A binder for this site on LptE, the LPS-assembly lipoprotein of a Gammaproteobacteria bacterium, faces a mixed chemical problem. A target helix sets acidic side chains beside greasy ones, an adjoining loop exposes polar backbone, and nearby strands offer an arginine among largely nonpolar neighbours. Covering such a surface means displacing water without leaving polar groups stranded.

Target sequence: MIVNSFFFRKILFLLMTCFILNSCGYELRSVTKLSNFNFDLKADETDLNLQLKDRLKEKKIFSNASQDVPQIKITILNHSIERFVGSIGRAARTTQVRLDYKLSYQLEINDEPPRIEIFEDSSYIDFNQADLLSFEDEIELMTRVFINKALRNLEFKIFRSLNEAK

Starting design, a helical minibinder of 88 residues: SLEDLILRVVRAASPRVKKLTIRLMEYAYEMGIPDELIKKNYIKLFKRVAREHPNLRREAEEIVRRLERMSPKDVVRLMERVVEVLQQ

Computed backbone of the complex, before any changes:
Amino acid sequence: MIVNSFFFRKILFLLMTCFILNSCGYELRSVTKLSNFNFDLKADETDLNLQLKDRLKEKKIFSNASQDVPQIKITILNHSIERFVGSIGRAARTTQVRLDYKLSYQLEINDEPPRIEIFEDSSYIDFNQADLLSFEDEIELMTRVFINKALRNLEFKIFRSLNEAK
Amino acid sequence: SLEDLILRVVRAASPRVKKLTIRLMEYAYEMGIPDELIKKNYIKLFKRVAREHPNLRREAEEIVRRLERMSPKDVVRLMERVVEVLQQ
Repeated sequence: MIVNSFFFRKILFLLMTCFILNSCGYELRSVTKLSNFNFDLKADETDLNLQLKDRLKEKKIFSNASQDVPQIKITILNHSIERFVGSIGRAARTTQVRLDYKLSYQLEINDEPPRIEIFEDSSYIDFNQADLLSFEDEIELMTRVFINKALRNLEFKIFRSLNEAK
Repeated sequence: SLEDLILRVVRAASPRVKKLTIRLMEYAYEMGIPDELIKKNYIKLFKRVAREHPNLRREAEEIVRRLERMSPKDVVRLMERVVEVLQQ
């Protein structure tokens, strides 16, 4: 009887641990159905805007969707990454650089009035004077990360707006 | 000349290589990076070009060999002229 009680508790604890491990997947959080909308993107042909457009094309967002899907118009107002000294060691040597990402845009869903949306994020990158190529490679990688986060944020804003309009 | 060789390789490689060539010199001025480290970074750049651009490998390896024999100060002076021409 006592052995059955300890054994049962051990099994329950193990099962709960498995559930926790299985539910710790950040790839399951994304609302992935941008391809279910009709998108019209207006943006200047800057490097960042071209990367954003390419990422949207990879999600097949500009495909000919059914006429019964929501119409989404996006006009990019500001899209930038700024670099700042993020950390200074002794003798005022830069040891980290902070990247500040900003995307501001006008969002228009169907015939609703347009509204201004802003996404901002920051990240630190190690700075090493002996390996500036790796530093520039990390900036390129982080640029892709920022754009992916901005698109996830856009997906949630669209989804929320569509639910509120019901 | 070495300057001409570098210009041909940078222009033939990719827009990214041209951007990095310019950015390394900008860091030299903005951050006060020692000449020895700037030379090291440019050698790394042309080693990357040799690896990633097989059609330019011989030229990029020649650039590496010639930069390795130069003093850091002379490498910086050379690359300053290269960057000036690239930004015309």

Every structure here, and every gain, loss or tie, is computed rather than measured. The binder meets the site with its second and third helices and the loop between them, and each step mutates the best design so far.

Step 1 is R16Y/M31L, both in the binder's second helix. R16 forms salt bridges with target D137 and E140 and hydrogen-bonds to the backbone of E136, while binder M31 rests on target F127. Put simply, R16Y/M31L is predicted to make this binder stick about as tightly as before. Y16 hydrogen-bonds to target D137 and lies against E140, and L31 still meets target F127, so the replacements plausibly do comparable work. Neither is kept.

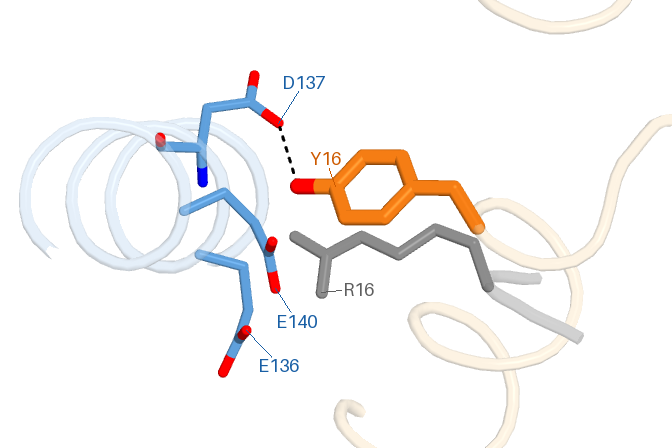
R16Y, with the old side chain in gray, the new one in orange, and target E136, D137 and E140 in blue. Each close-up shows one of several predicted models, with close polar atoms joined by dashes; the text follows the consensus of the predictions, so the two can differ.

Step 2 is I33S, in the binder's loop, where isoleucine nestles against target Q129 and L132. Provided I33S is present, the binder's hold is expected to loosen. Serine makes a hydrogen bond to target Q129 but gives up the packing. A small hydroxyl group probably cannot repay the loss of nonpolar cover, and I33 stays.

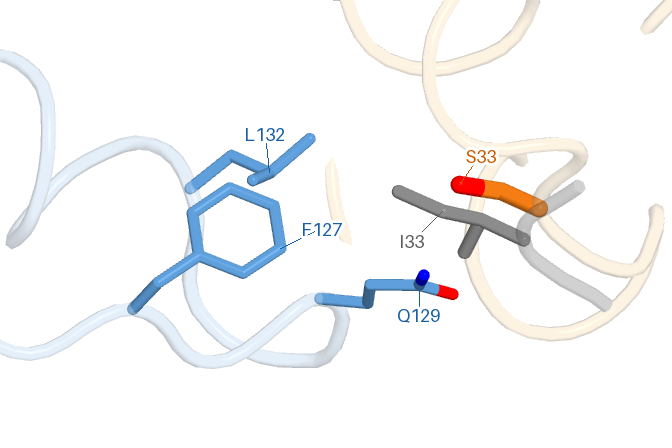
I33S beside target F127, Q129 and L132.

Step 3, Y27F, removes a hydroxyl from the second helix. The tyrosine hydrogen-bonds to target R83 and E136 and leans on L132 and F135. The predicted effect of Y27F is that binding gets weaker. Phenylalanine touches target R83, F127, L132 and F135, but the hydrogen bonds are gone and binder I33 slips off target L132. A ring lodged beside charged groups may need a polar tip to satisfy them. Tyrosine is retained.

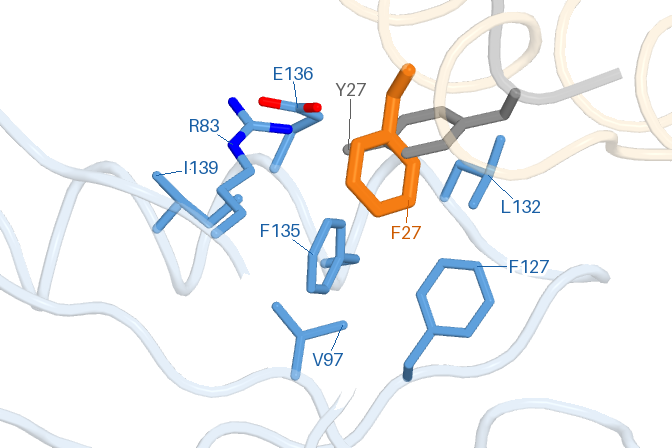
Y27F among target residues including R83, F127, L132, F135 and E136.

Step 4 is Y27K/R48Q, changing that same tyrosine and a third-helix arginine that lies on target L133 and pairs with D137. Think of Y27K/R48Q as a large downgrade to predicted binding. The binder can no longer be placed reliably on the target, so there are no new contacts to read. Losing the ring, losing the salt bridge, or putting a positive charge near target R83 could each contribute. The two mutations cannot be judged separately, and both are dropped.

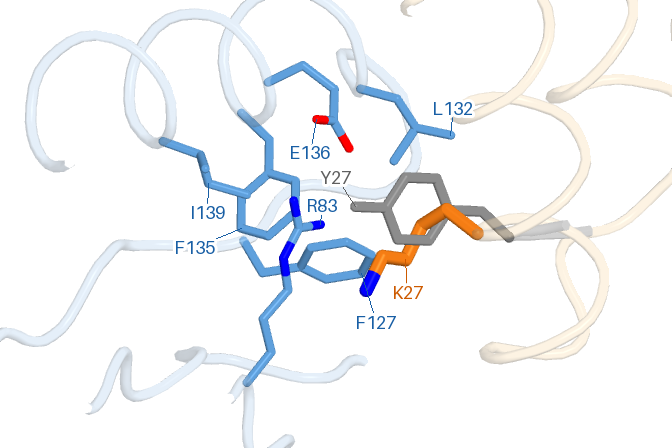
Y27K with target R83, L132, F135, E136 and their neighbours.

Step 5 is N41L, in the third helix. The asparagine hydrogen-bonds to the target backbone at Q129 and L132 and also rests against L132. Computed against the best design so far, N41L comes out negative for binding. Leucine still touches target L132 but cannot make those bonds, and binder K44 loses its own bond to the backbone of target A130. Because the two side chains are similar in size, the missing amide is the likely cause. N41 stays.

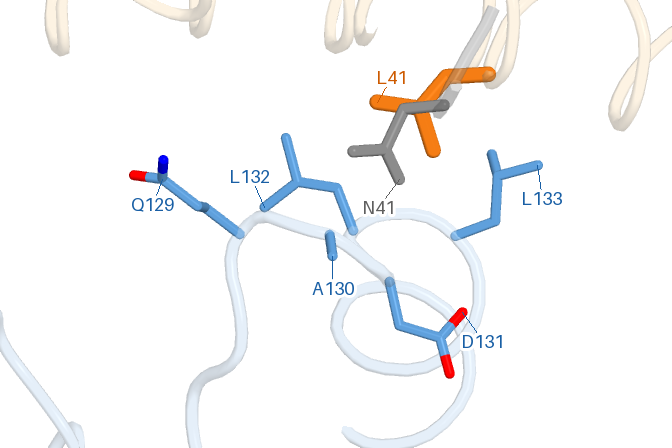
N41L alongside target Q129, A130, D131, L132 and L133.

Step 6 takes R16Y alone, again replacing the arginine that pairs with target D137 and E140. The R16Y change is modelled as neutral for binding. Tyrosine hydrogen-bonds to target D137 and to the backbone at E136 and D137, while lying against E140. A positive charge therefore seems optional here, despite the acidic surroundings. The mutation is not carried forward.

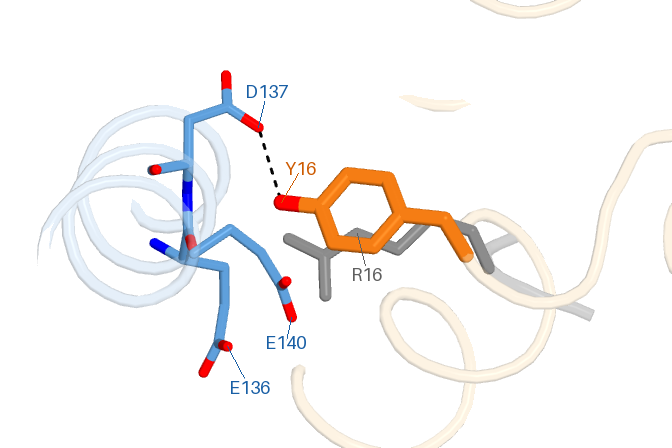
R16Y facing target E136, D137 and E140.

Step 7 is M25I/I33V. Binder M25, in the second helix, has no lasting contact with the target, whereas I33 touches target Q129 and L132. Put simply, M25I/I33V leaves the predicted grip about where it was. I25 also stays clear of the interface, and V33 keeps the isoleucine's partners. Valine apparently preserves the nonpolar contact that serine gives up. The starting sequence remains the best design so far.

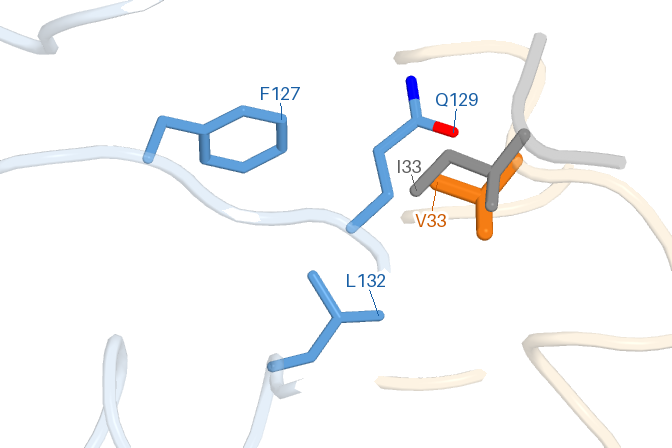
I33V next to target F127, Q129 and L132.

Step 8, N41W, returns to the asparagine that bonds to the backbone of target Q129 and L132. With N41W present, the binder's hold is expected to loosen greatly. No trustworthy bound arrangement emerges. Tryptophan, like leucine, cannot reproduce the amide's bonding pattern, and its bulk may also crowd the target loop. It is discarded.

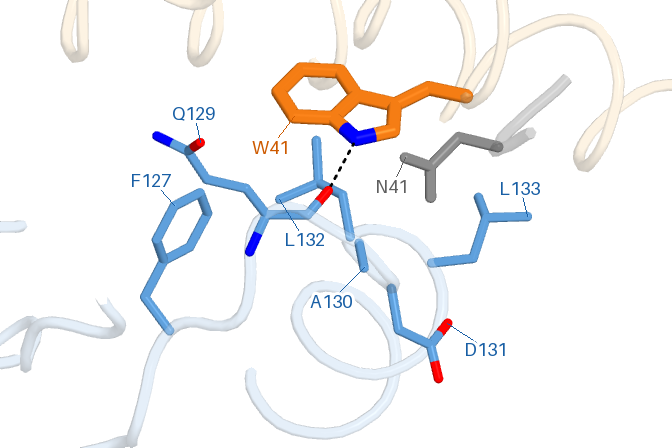
N41W with target F127 and the stretch from Q129 to L133.

Step 9 is Y27P, replacing the tyrosine that links target R83 and E136 and covers L132 and F135. The predicted effect of Y27P is that binding gets neither stronger nor weaker. Proline makes no persistent target contact, while binder K19 pairs with target D47 and binder R23 settles against target R83. These contacts do not really explain the tie, especially as proline usually strains a helix. Evidently the cost of Y27F does not mean that the tyrosine's hydrogen bonds are indispensable. Y27 stays.

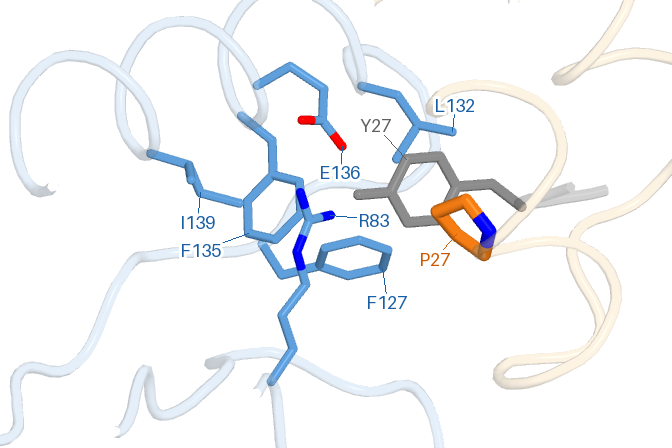
Y27P amid target R83, F127, L132, F135, E136 and I139.

Step 10 is L24F, where a second-helix leucine sits on target L132 and L133. Think of L24F as an upgrade to predicted binding. Phenylalanine meets the same leucines, while binder L20 and L45 lose touch with target L133. The broader ring probably covers this greasy patch more fully. A salt bridge from binder K19 to target D47 also appears, but it accompanies ties and a loss too, so it is a poor explanation. L24F joins the best design so far.

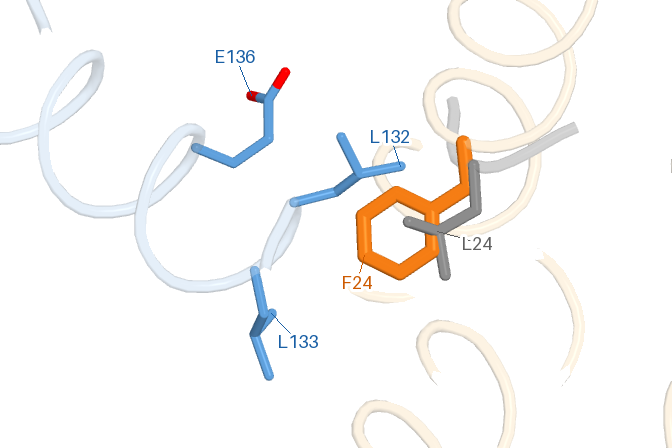
L24F opposite target L132, L133 and E136.

Step 11 is M31F/K44D. Binder M31 touches target F127, and K44, in the third helix, hydrogen-bonds to the backbone of target A130. Computed against the best design so far, M31F/K44D comes out positive for binding. F31 reaches target T94 and V97 on the strands as well as F127, whereas D44 only grazes target A130 and L133. Binder K40 takes over the bond to A130, and binder R23 and E30 pair with target E136 and R83, respectively. The ring's wider reach is an attractive explanation, although this step cannot divide the credit. Both mutations are carried forward.

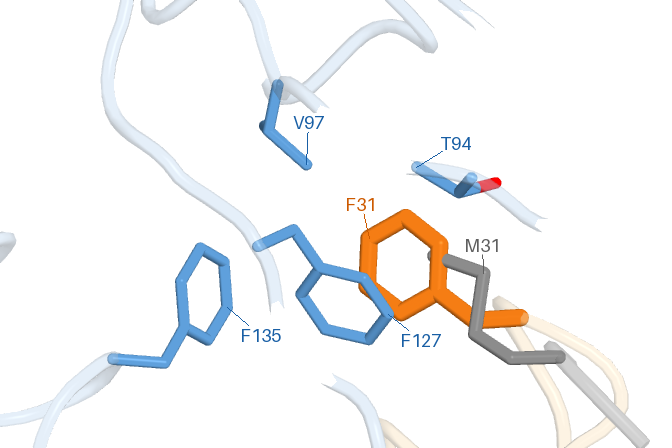
M31F with target T94, V97, F127 and F135.

Step 12, E30Q, removes the charge from the second-helix glutamate that now pairs with target R83. The E30Q change is predicted to be neutral for binding. Glutamine hydrogen-bonds to the backbone of R83, and binder Y27 regains a bond to that residue, while binder R23 loses its salt bridge to target E136. These polar exchanges may roughly cancel. E30 is retained.

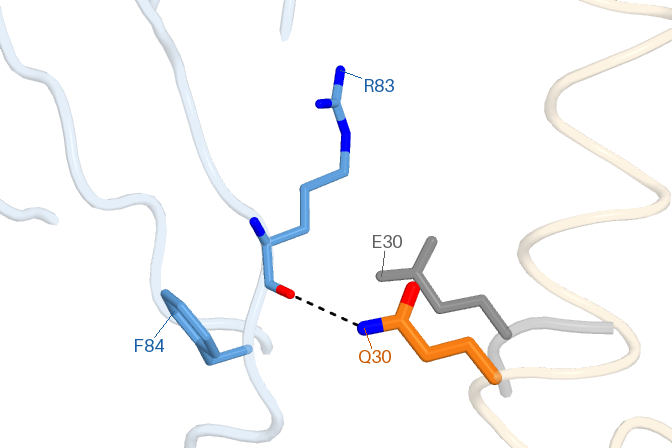
E30Q beside target R83 and F84.

Step 13 is I33V alone, trimming the loop isoleucine that contacts target Q129 and L132. Put simply, I33V is predicted to make this binder stick more tightly. Valine now lies against target F127 and Q129. Binder L20 regains target L133, binder E26 pairs with target R83, and binder Y27 trades target L132 for I139, although binder R48 loses its bridge to target D137. The smaller side chain may let the second helix settle closer to the strands. The same mutation belongs to a tie in step 7, which suggests that its value depends on the rest of the sequence. I33V is kept.

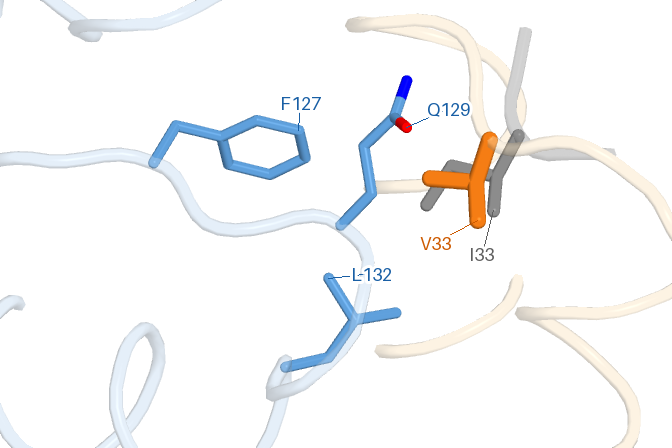
I33V shown with target F127, Q129 and L132.

Step 14 is K19M/F31L, both in the second helix. By now K19 forms salt bridges with target E136 and E140, and F31 is surrounded by target R83, F84, V85, T94, V97, F127 and F135, with its backbone hydrogen-bonded to T94. Provided K19M/F31L is present, the modelled hold loosens. M19 merely brushes target E136, and L31 retains only target F127. Either the lost charge pairing or the lost strand contacts could be responsible, and neither mutation is adopted.

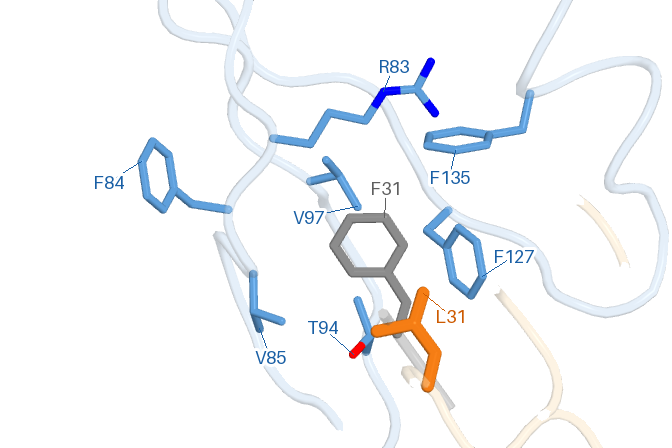
F31L among target R83, F84, V85, T94, V97, F127 and F135.

Step 15, F31A, changes only the ring that sits between the target's strands, F127 and F135. The expected effect of F31A is that binding gets weaker. Alanine reaches just target F127, and binder L20 and Y27 lose contact with target L133 and I139, respectively. This single mutation supports a role for the ring itself, probably in filling a hollow that a methyl group leaves open. F31 stays.

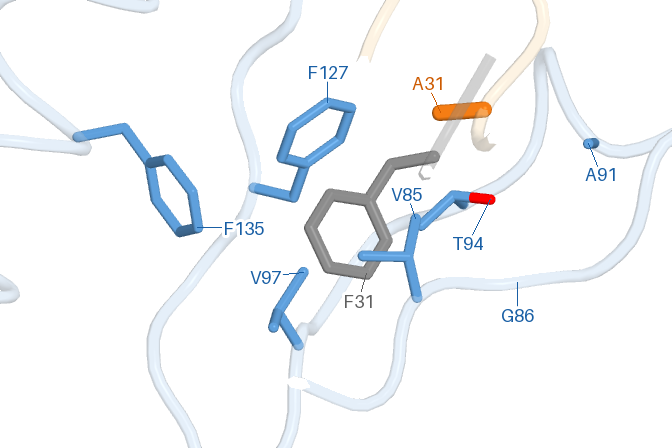
F31A with target residues including V85, T94, V97, F127 and F135.

Step 16 is R16T, shortening the binder side chain that pairs with target D137 and E140. Think of R16T as a neutral mutation for predicted binding. Threonine has no lasting target contact, and binder K19 also loses its bridge to target E136. Together with the tyrosine results, this suggests that position 16 contributes little, perhaps because water competes well for these charges. R16 remains.

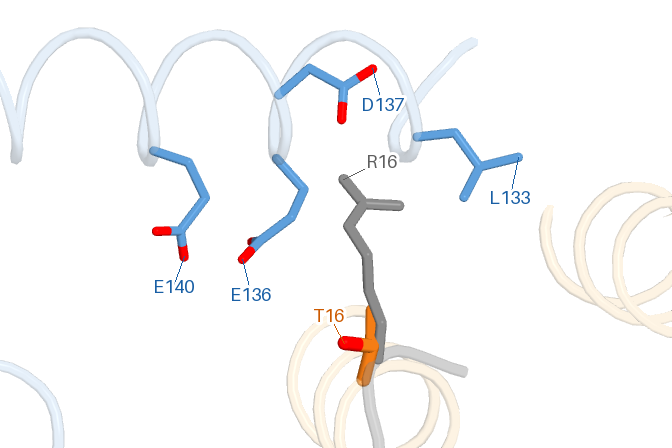
R16T near target L133, E136, D137 and E140.

The best design overall carries L24F/M31F/I33V/K44D. It is predicted to bind far better than the starting design, and its interface is modelled with confidence.

Final sequence: SLEDLILRVVRAASPRVKKLTIRFMEYAYEFGVPDELIKKNYIDLFKRVAREHPNLRREAEEIVRRLERMSPKDVVRLMERVVEVLQQ

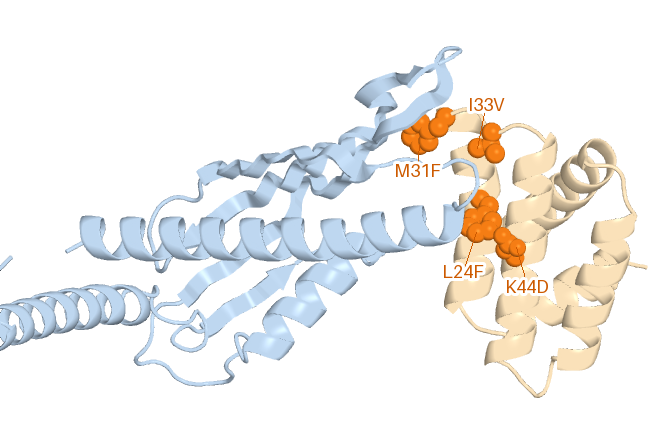
The whole final complex, with the target in pale blue, the binder in pale orange, and the side chains that differ from the start as orange spheres.

For this target, the predictions favor nonpolar anchors on the binder's second helix: phenylalanine at 24 over target L132 and L133, and phenylalanine at 31 between the target's strands, F127 and F135. At binder position 33 they favor a compact hydrophobic residue, with valine preferred once L24F/M31F/K44D is in place. At binder position 41 they favor asparagine, whose small amide bonds to the target backbone at Q129 and L132. Tyrosine is preferred to phenylalanine at binder position 27, though the unexplained tolerance of proline cautions against calling it essential.

Individual salt bridges appear more negotiable, since binder positions 16 and 30 can each lose their charge with little predicted effect. What the predictions discourage is serine at 33, a greasy or bulky replacement at 41, cutting back the ring at 31, and the combination Y27K/R48Q.